The site on this PadR family transcriptional regulator, from a Gemmatimonadota bacterium, poses a problem of mixed charge. One helix presents a tyrosine and small hydrophobic side chains next to a cluster of carboxylates, with arginines on either flank. A binder has to cover the nonpolar part while meeting both kinds of charge within a short distance.

Target sequence: MGREGYLGEFEQMLLLAAMRLEDEAYGAALMQELETRVGRAVSRGSVYVTLDRLEDKGWIASEISSSRPGRGERSRRIIRVTREGVAALKKSRGALLNLWDGLEDALDAR

Starting binder, a 72-residue minibinder: MTREEIQAEFDVRANRLLDFFEEIGGGGEDLAEHQRMRAAFDQALADNASEAELKQMLDDFVAFTRRVYRAN

This is the structural model for those sequences.
Amino acid sequence: MGREGYLGEFEQMLLLAAMRLEDEAYGAALMQELETRVGRAVSRGSVYVTLDRLEDKGWIASEISSSRPGRGERSRRIIRVTREGVAALKKSRGALLNLWDGLEDALDAR
Amino acid sequence: MTREEIQAEFDVRANRLLDFFEEIGGGGEDLAEHQRMRAAFDQALADNASEAELKQMLDDFVAFTRRVYRAN
């Protein structure tokens, strides 16, 4: 873990999954998105622990979704990435891009 | 954190834990503990507890929820 609170790999994946799911970003959907798109099995507990940590940092917020299809549904909470969360994503991606800079030839060498 | 921010944060965490319990098919003794901690927090709000006391209750609740998540 970095001293400055850089996003870990799982935190980044979870934020990105939440951004992709928009109004459907709730626990089970986040798990499914990660498993389907990345091929990574995740535990439900890991998702919820990470959501709490991201909430501590102010990088996500929860909202009640009014767009849930069906009925009788309890107010399902969706996850939204905050402006601060997007900034954290950009910071972590930027740091990695700076480290990658100039290595494209090495990666393309075959 | 202000009182309003602490209350909002507690609500978010408490409801997230309820969503978790629904997804795993029930919470057993952890659900009962959630209920007790929620009631205590609500009572502290009604009693005009200090921001420091409310913050401590929030921190204790968050720690509890994380123990539940890690056990599952």

The structures and outcomes here are computed, and experiments might show different effects on binding.

The binder lays its first and third helices against the site, which centers on the target's Y48 and the acidic D52, E55 and D56. Every mutation is in the binder, and each variant is compared with its parent, the best design up to that point.

## Variant 1: four arginines

R13Q, R16V, R66T and R70L remove four positive charges. In helix 1, R13 forms salt bridges with the target's D52 and D56, while R16 pairs with D52 and E55, hydrogen bonds to S62 and lies against Y48 and L51. In helix 3, R66 pairs with the target's D56, and R70 sits near its R53.

The result is a predicted loss, and the binder has no reliable placement. Leaving the acidic cluster without partners is the likely cause, though the four effects cannot be separated.

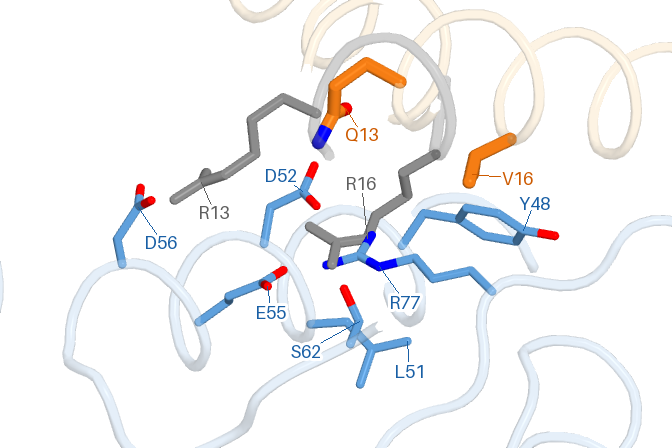
R16V and R13Q near the target's Y48, D52, E55 and D56, with old side chains gray, new ones orange and target residues blue. Each close-up shows one of several predicted models, with close polar atoms joined by dashes; the text counts only contacts that most of the models share.

## Variant 2: serine at 70

R70S alone removes the helix 3 charge that sits close to the target's R53.

The prediction is essentially unchanged. Serine only grazes the target's V49, and helix 1 contacts shift somewhat. Any repulsion from R53 appears to cost little.

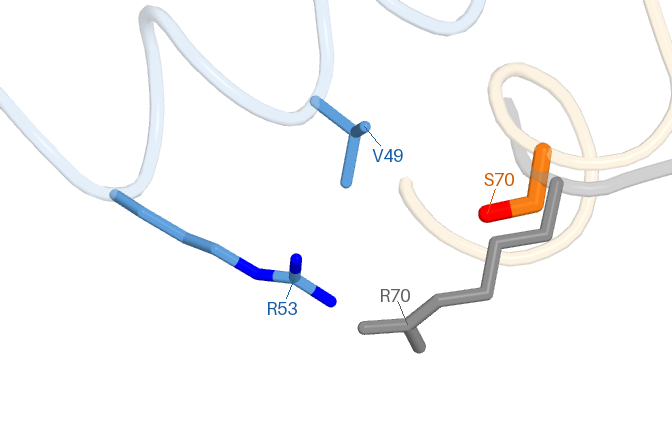
R70S beside the target's V49 and R53.

## Variant 3: positions 15, 23, 24 and 72

This variant combines N15R, E23W, I24Y and N72S. N15 rests on the target's R77, and E23 makes a salt bridge with its R44 and a hydrogen bond to Y48. I24 and N72 merely brush the target's R44 and G45, respectively.

A large predicted loss follows, with no dependable pose. Plausibly, arginine at 15 repels the target's R77 and the two new aromatic rings crowd the edge of the site.

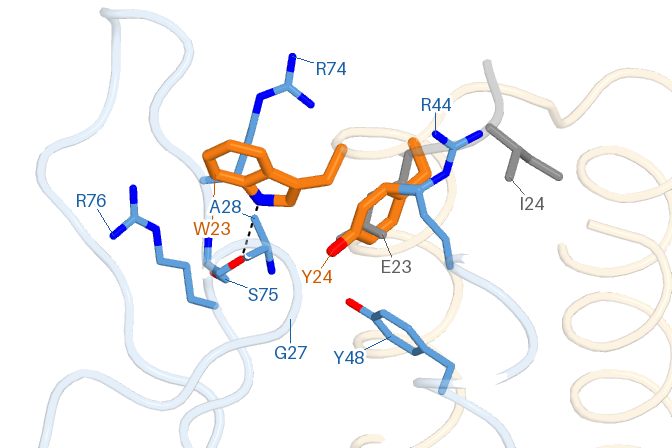
E23W and I24Y with the target's G27, A28, R44 and Y48.

## Variant 4: positions 15 and 16

N15S shortens the residue against the target's R77. R16I replaces the arginine that spans its Y48, L51, D52, E55 and S62.

This is a predicted loss, and the docking becomes uncertain. Isoleucine offers nonpolar surface but cannot replace the salt bridges or hydrogen bond, which probably matters, although N15S may contribute.

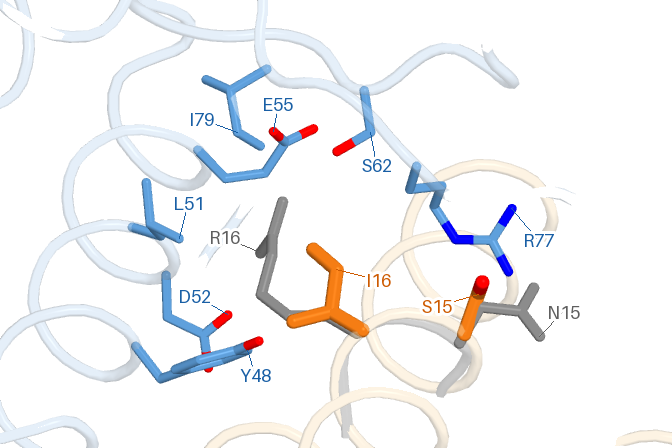
R16I and N15S, laid onto the parent's pose, near the target's Y48, D52, E55 and R77.

## Variant 5: positions 16 and 23

R16A trims the arginine paired with the target's D52 and E55, and E23Q neutralizes the partner of its R44. Both original residues also touch the target's Y48.

The pair gives a predicted loss without a trustworthy complex. Ion pairs on both sides of the tyrosine are removed together, so either mutation could be responsible.

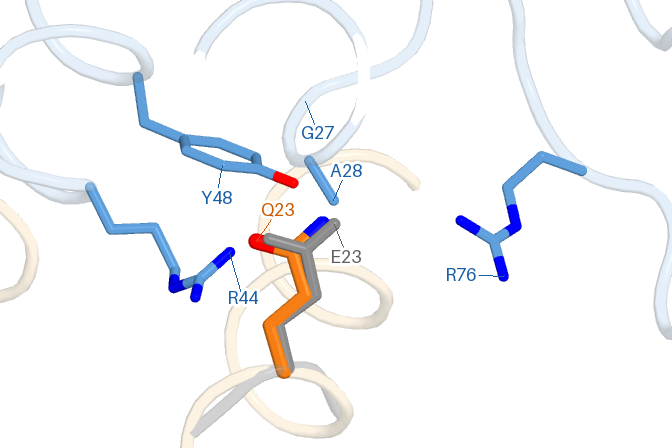
E23Q, laid onto the parent's pose, near the target's R44 and Y48.

## Variant 6: lysine at 70

R70K swaps one basic side chain for another near the target's R53.

There is no appreciable predicted change. Lysine remains close to the same positive charge, so the chemistry is much as before.

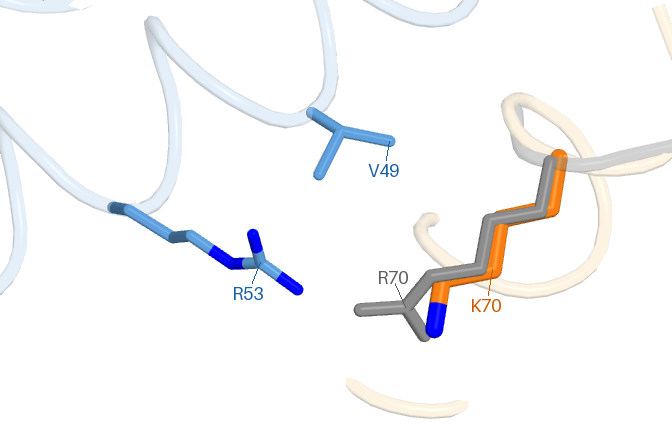
R70K beside the target's V49 and R53.

## Variant 7: arginine at 9

E9R reverses a charge early in helix 1, where the glutamate lies close to another carboxylate, the target's D56.

This brings a large predicted gain. R9 packs against the target's D56 and forms a salt bridge with it, while the binder's R66 gives up its own bridge to that residue. Turning a repulsion into an attraction is the likely explanation. Farther along the helix, E22 now lies against the target's R74. E9R is carried forward.

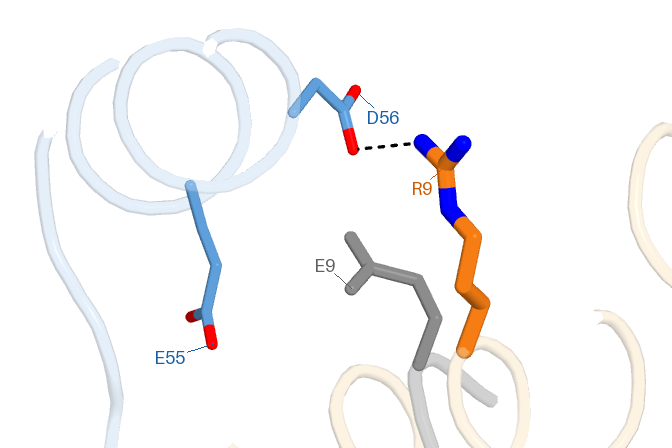
E9R next to the target's E55 and D56.

## Variant 8: glutamate at 19

D19E adds one methylene to a helix 1 residue that forms a salt bridge with the target's R74.

The outcome is a predicted loss. E19 no longer makes that bridge and only skims the target's Y48 and R77. In this parent, the longer side chain seems to give up one partner without securing another.

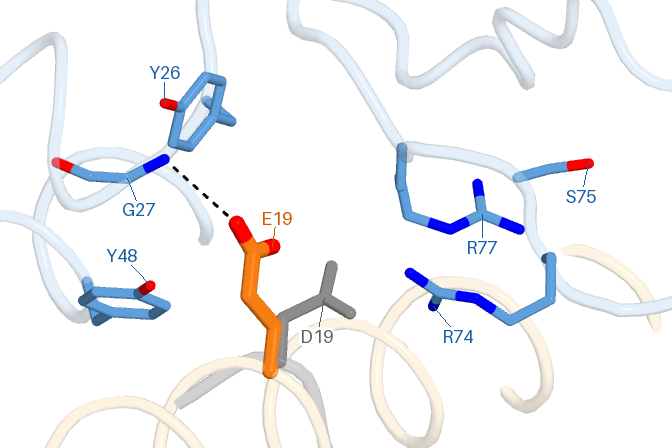
D19E among the target's G27, Y48, R74 and R77.

## Variant 9: positions 18 and 20

L18M changes a helix 1 residue with no persistent target contact. F20L replaces the ring that rests on the target's R44 and Y48.

Together they produce a predicted loss. L20 reaches the same two residues and M18 stays clear of the target, but E23 no longer packs against the target's Y48, nor E22 against R74. Leucine may fill the space less well than a flat ring, though methionine could also disturb the binder's own packing.

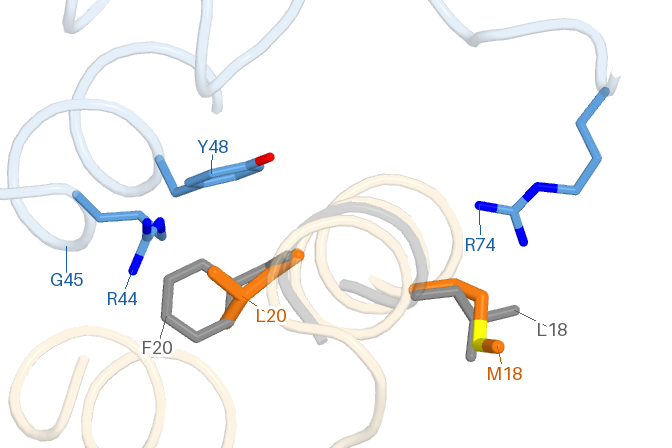
F20L and L18M with the target's R44, G45, Y48 and R74.

## Variant 10: glutamine at 21

F21Q puts a polar side chain in place of a helix 1 phenylalanine that has no regular contact with the target.

The variant is predicted to be about level with its parent. Glutamine also stays out of the interface, which probably explains the tolerance.

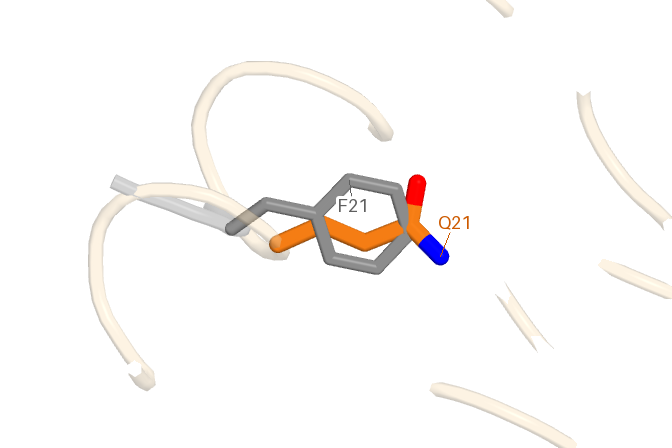
F21Q, with no target residue close enough to be drawn.

## Variant 11: leucines at 19 and 22

D19L and E22L remove two carboxylates, one helical turn apart, that both pair with the target's R74.

The predicted loss is large. L19 settles against the target's R77, displacing or coinciding with the loss of N15's contact there, and L22 finds no lasting partner. Added hydrophobic surface apparently cannot make up for two salt bridges.

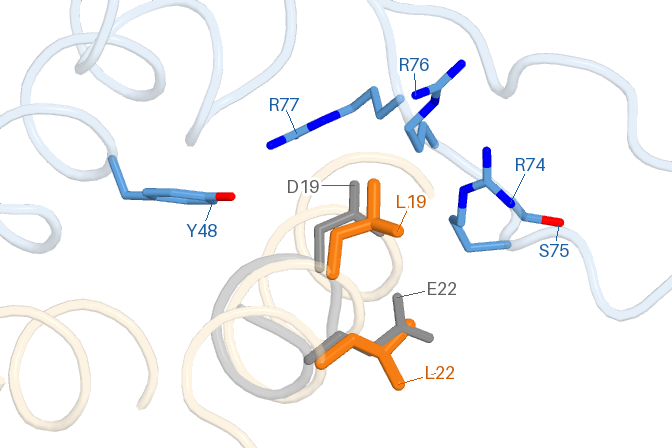
D19L and E22L near the target's Y48, R74 and R77.

## Variant 12: positions 13, 22, 23 and 72

R13F, E22K, E23G and N72K come together. R13 pairs with the target's D52 and D56, and E22 with its R74. In this parent E23 contacts the target's G27, A28, R44 and Y48, while N72 grazes G45.

They lead to a large predicted loss and no well-defined pose. Several salt bridges are removed, and lysine at 22 would face an arginine, but no single mutation can be blamed.

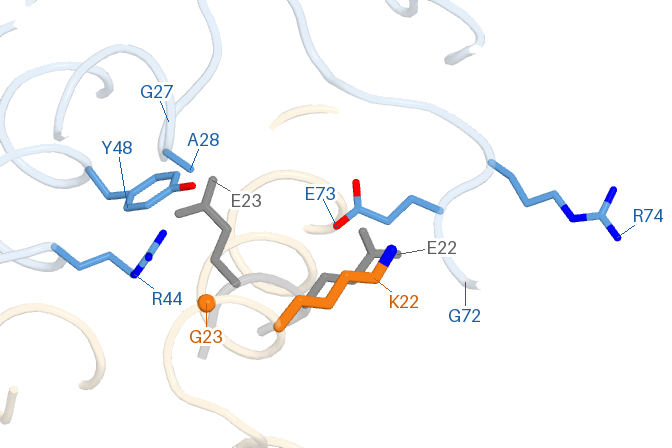
E23G and E22K near the target's G27, A28, R44, Y48 and R74.

## Variant 13: positions 16 and 69

R16H alters the partner of the target's D52, E55 and S62. Y69F removes the hydroxyl from a helix 3 ring that covers the target's G45, Y48 and V49.

A large loss is predicted, and the binder's position is unresolved. Histidine is shorter than arginine and mostly neutral, making it the likelier culprit, but the hydroxyl's role is not tested separately.

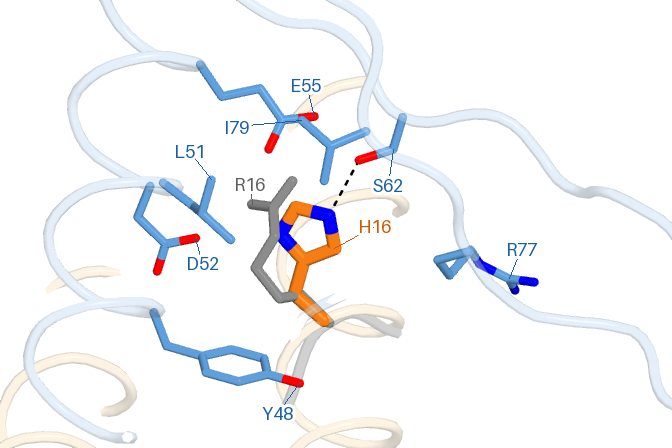
R16H among the target's Y48, L51, D52, E55 and S62.

## Variant 14: leucine at 19

D19L alone removes one salt bridge to the target's R74 and leaves the binder's E22 in place.

It gives a predicted loss, smaller than that of variant 11. L19 touches the target's I64, while R16 moves off the target's Y48 and L51 toward the like-charged R77. The comparison suggests that both acids, at 19 and 22, help in this parent.

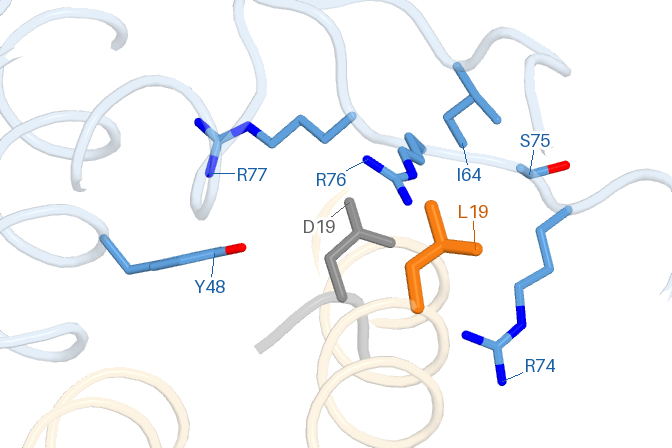
D19L near the target's Y48, I64, R74 and R77.

## Variant 15: positions 15, 19, 23 and 65

The mutations are N15D, D19E, E23G and T65A. N15 rests on the target's R77, D19 pairs with its R74, and E23 engages G27, A28, R44 and Y48. T65, in helix 3, lightly touches the target's D52.

The combination yields a predicted gain. D15 forms a salt bridge with the target's R77, and E19 hydrogen bonds to Y48 and the backbone of G27. G23 has only a glancing contact with the target's R44, A65 has no steady contact, and R13 adds a bridge to the target's E55.

D19E was unfavorable alone, so context matters. Removing the side chain at 23 may let E19 take over beside the target's G27 and Y48, although the gain cannot be assigned to one mutation. All four are carried forward.

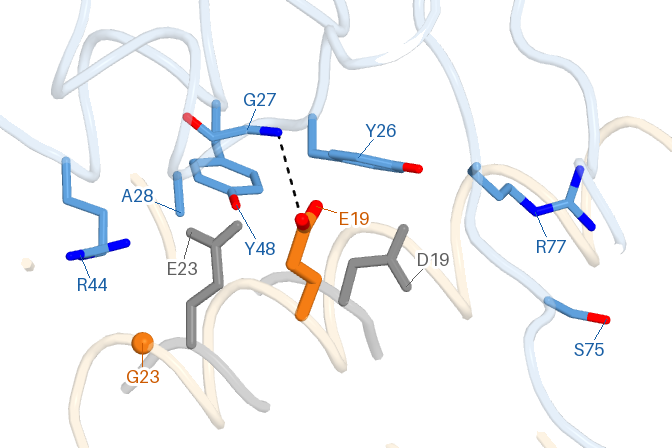
E23G and D19E with the target's G27, A28, R44 and Y48.

## Variant 16: positions 13, 16, 23 and 69

R13H and R16K change two arginines that between them pair with the target's D52, E55 and D56. G23Q adds a side chain near its R44, and Y69F alters the ring over its G45, Y48 and V49.

The model predicts a large loss and settles on no clear pose. Lysine keeps the charge but lacks arginine's broad hydrogen-bonding group, and glutamine might crowd the binder's E19. Neither explanation is isolated.

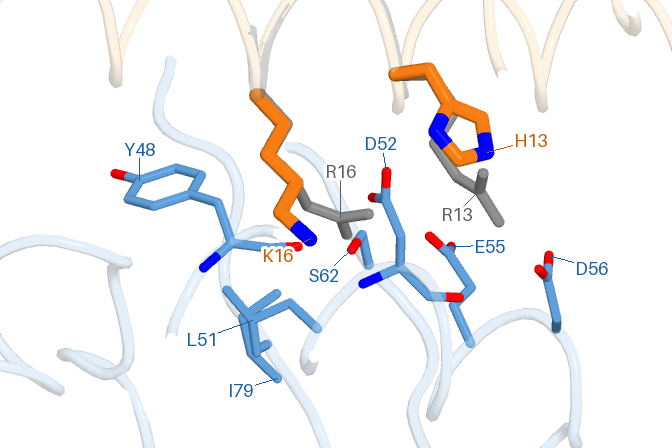
R16K and R13H, laid onto the parent's pose, near the target's D52, E55 and D56.

## Variant 17: positions 62 and 70

V62Q and R70E both lie in helix 3. The binder's V62 has no consistent target contact, and R70 is near the target's R53.

Here there is a predicted gain. Q62 just reaches the target's D56 and E70 its V49, contacts too light to explain the result. A negative charge may suit the neighborhood of R53, but no salt bridge appears, and simply removing the positive charge made no difference in variant 2. Both mutations are kept.

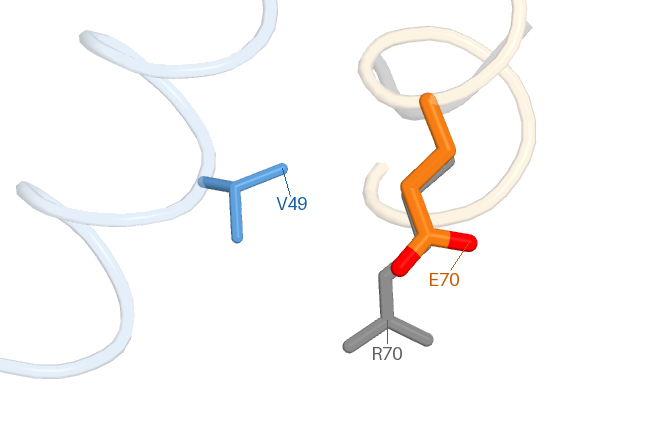
R70E beside the target's V49.

## Variant 18: positions 11, 16, 20 and 62

This variant carries D11Y, R16K, F20N and Q62N. D11 and Q62 brush the target's R77 and D56, respectively. R16 pairs with its D52 and E55, and both R16 and F20 lie against its Y48.

The result is a large predicted loss, with no convincing placement. Changing two of the side chains that enclose the target's tyrosine is a plausible cause, though all four mutations could contribute.

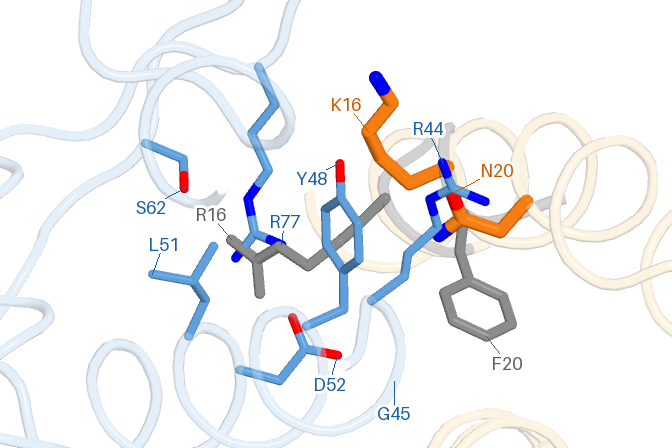
R16K and F20N around the target's R44, Y48, L51 and D52.

## What the target wants

The best design overall is variant 17, a large predicted gain over the start, with a confidently modelled interface. It carries E9R, N15D, D19E, E23G, V62Q, T65A and R70E.

Final sequence: MTREEIQARFDVRADRLLEFFEGIGGGGEDLAEHQRMRAAFDQALADNASEAELKQMLDDFQAFARRVYEAN

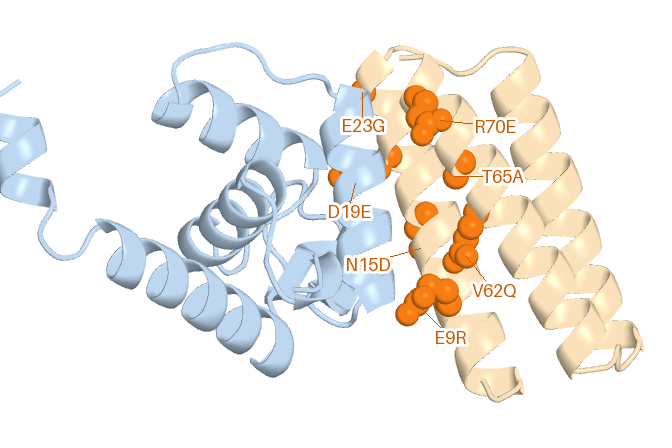
The final complex, with the target pale blue, the binder pale orange and the side chains that differ from the start as orange spheres.

The predictions favor a first helix whose charges mirror the site. Arginines at binder positions 9, 13 and 16 meet the target's D52, E55 and D56, with the clearest evidence at 9. Every variant that replaces R13 or R16 is a predicted loss, though each also carries other mutations.

Toward the target's basic flank, the predictions favor acids. Aspartate at 15 pairs with the target's R77, and glutamate at 19, accompanied by glycine at 23, hydrogen bonds to its G27 and Y48. The binder's aromatic F20 and Y69 cover the target's Y48 and its neighbors, while the small, nonpolar V12 rests on the target's S62 and R77. Positions 21 and 70 tolerate more variety.

On these predictions, a binder should avoid an acid facing the target's D56, leucines in place of the acids at 19 and 22, and the loss of its central arginines. Positions 19 and 23 are best chosen together, since they appear to compete for the same patch of the target.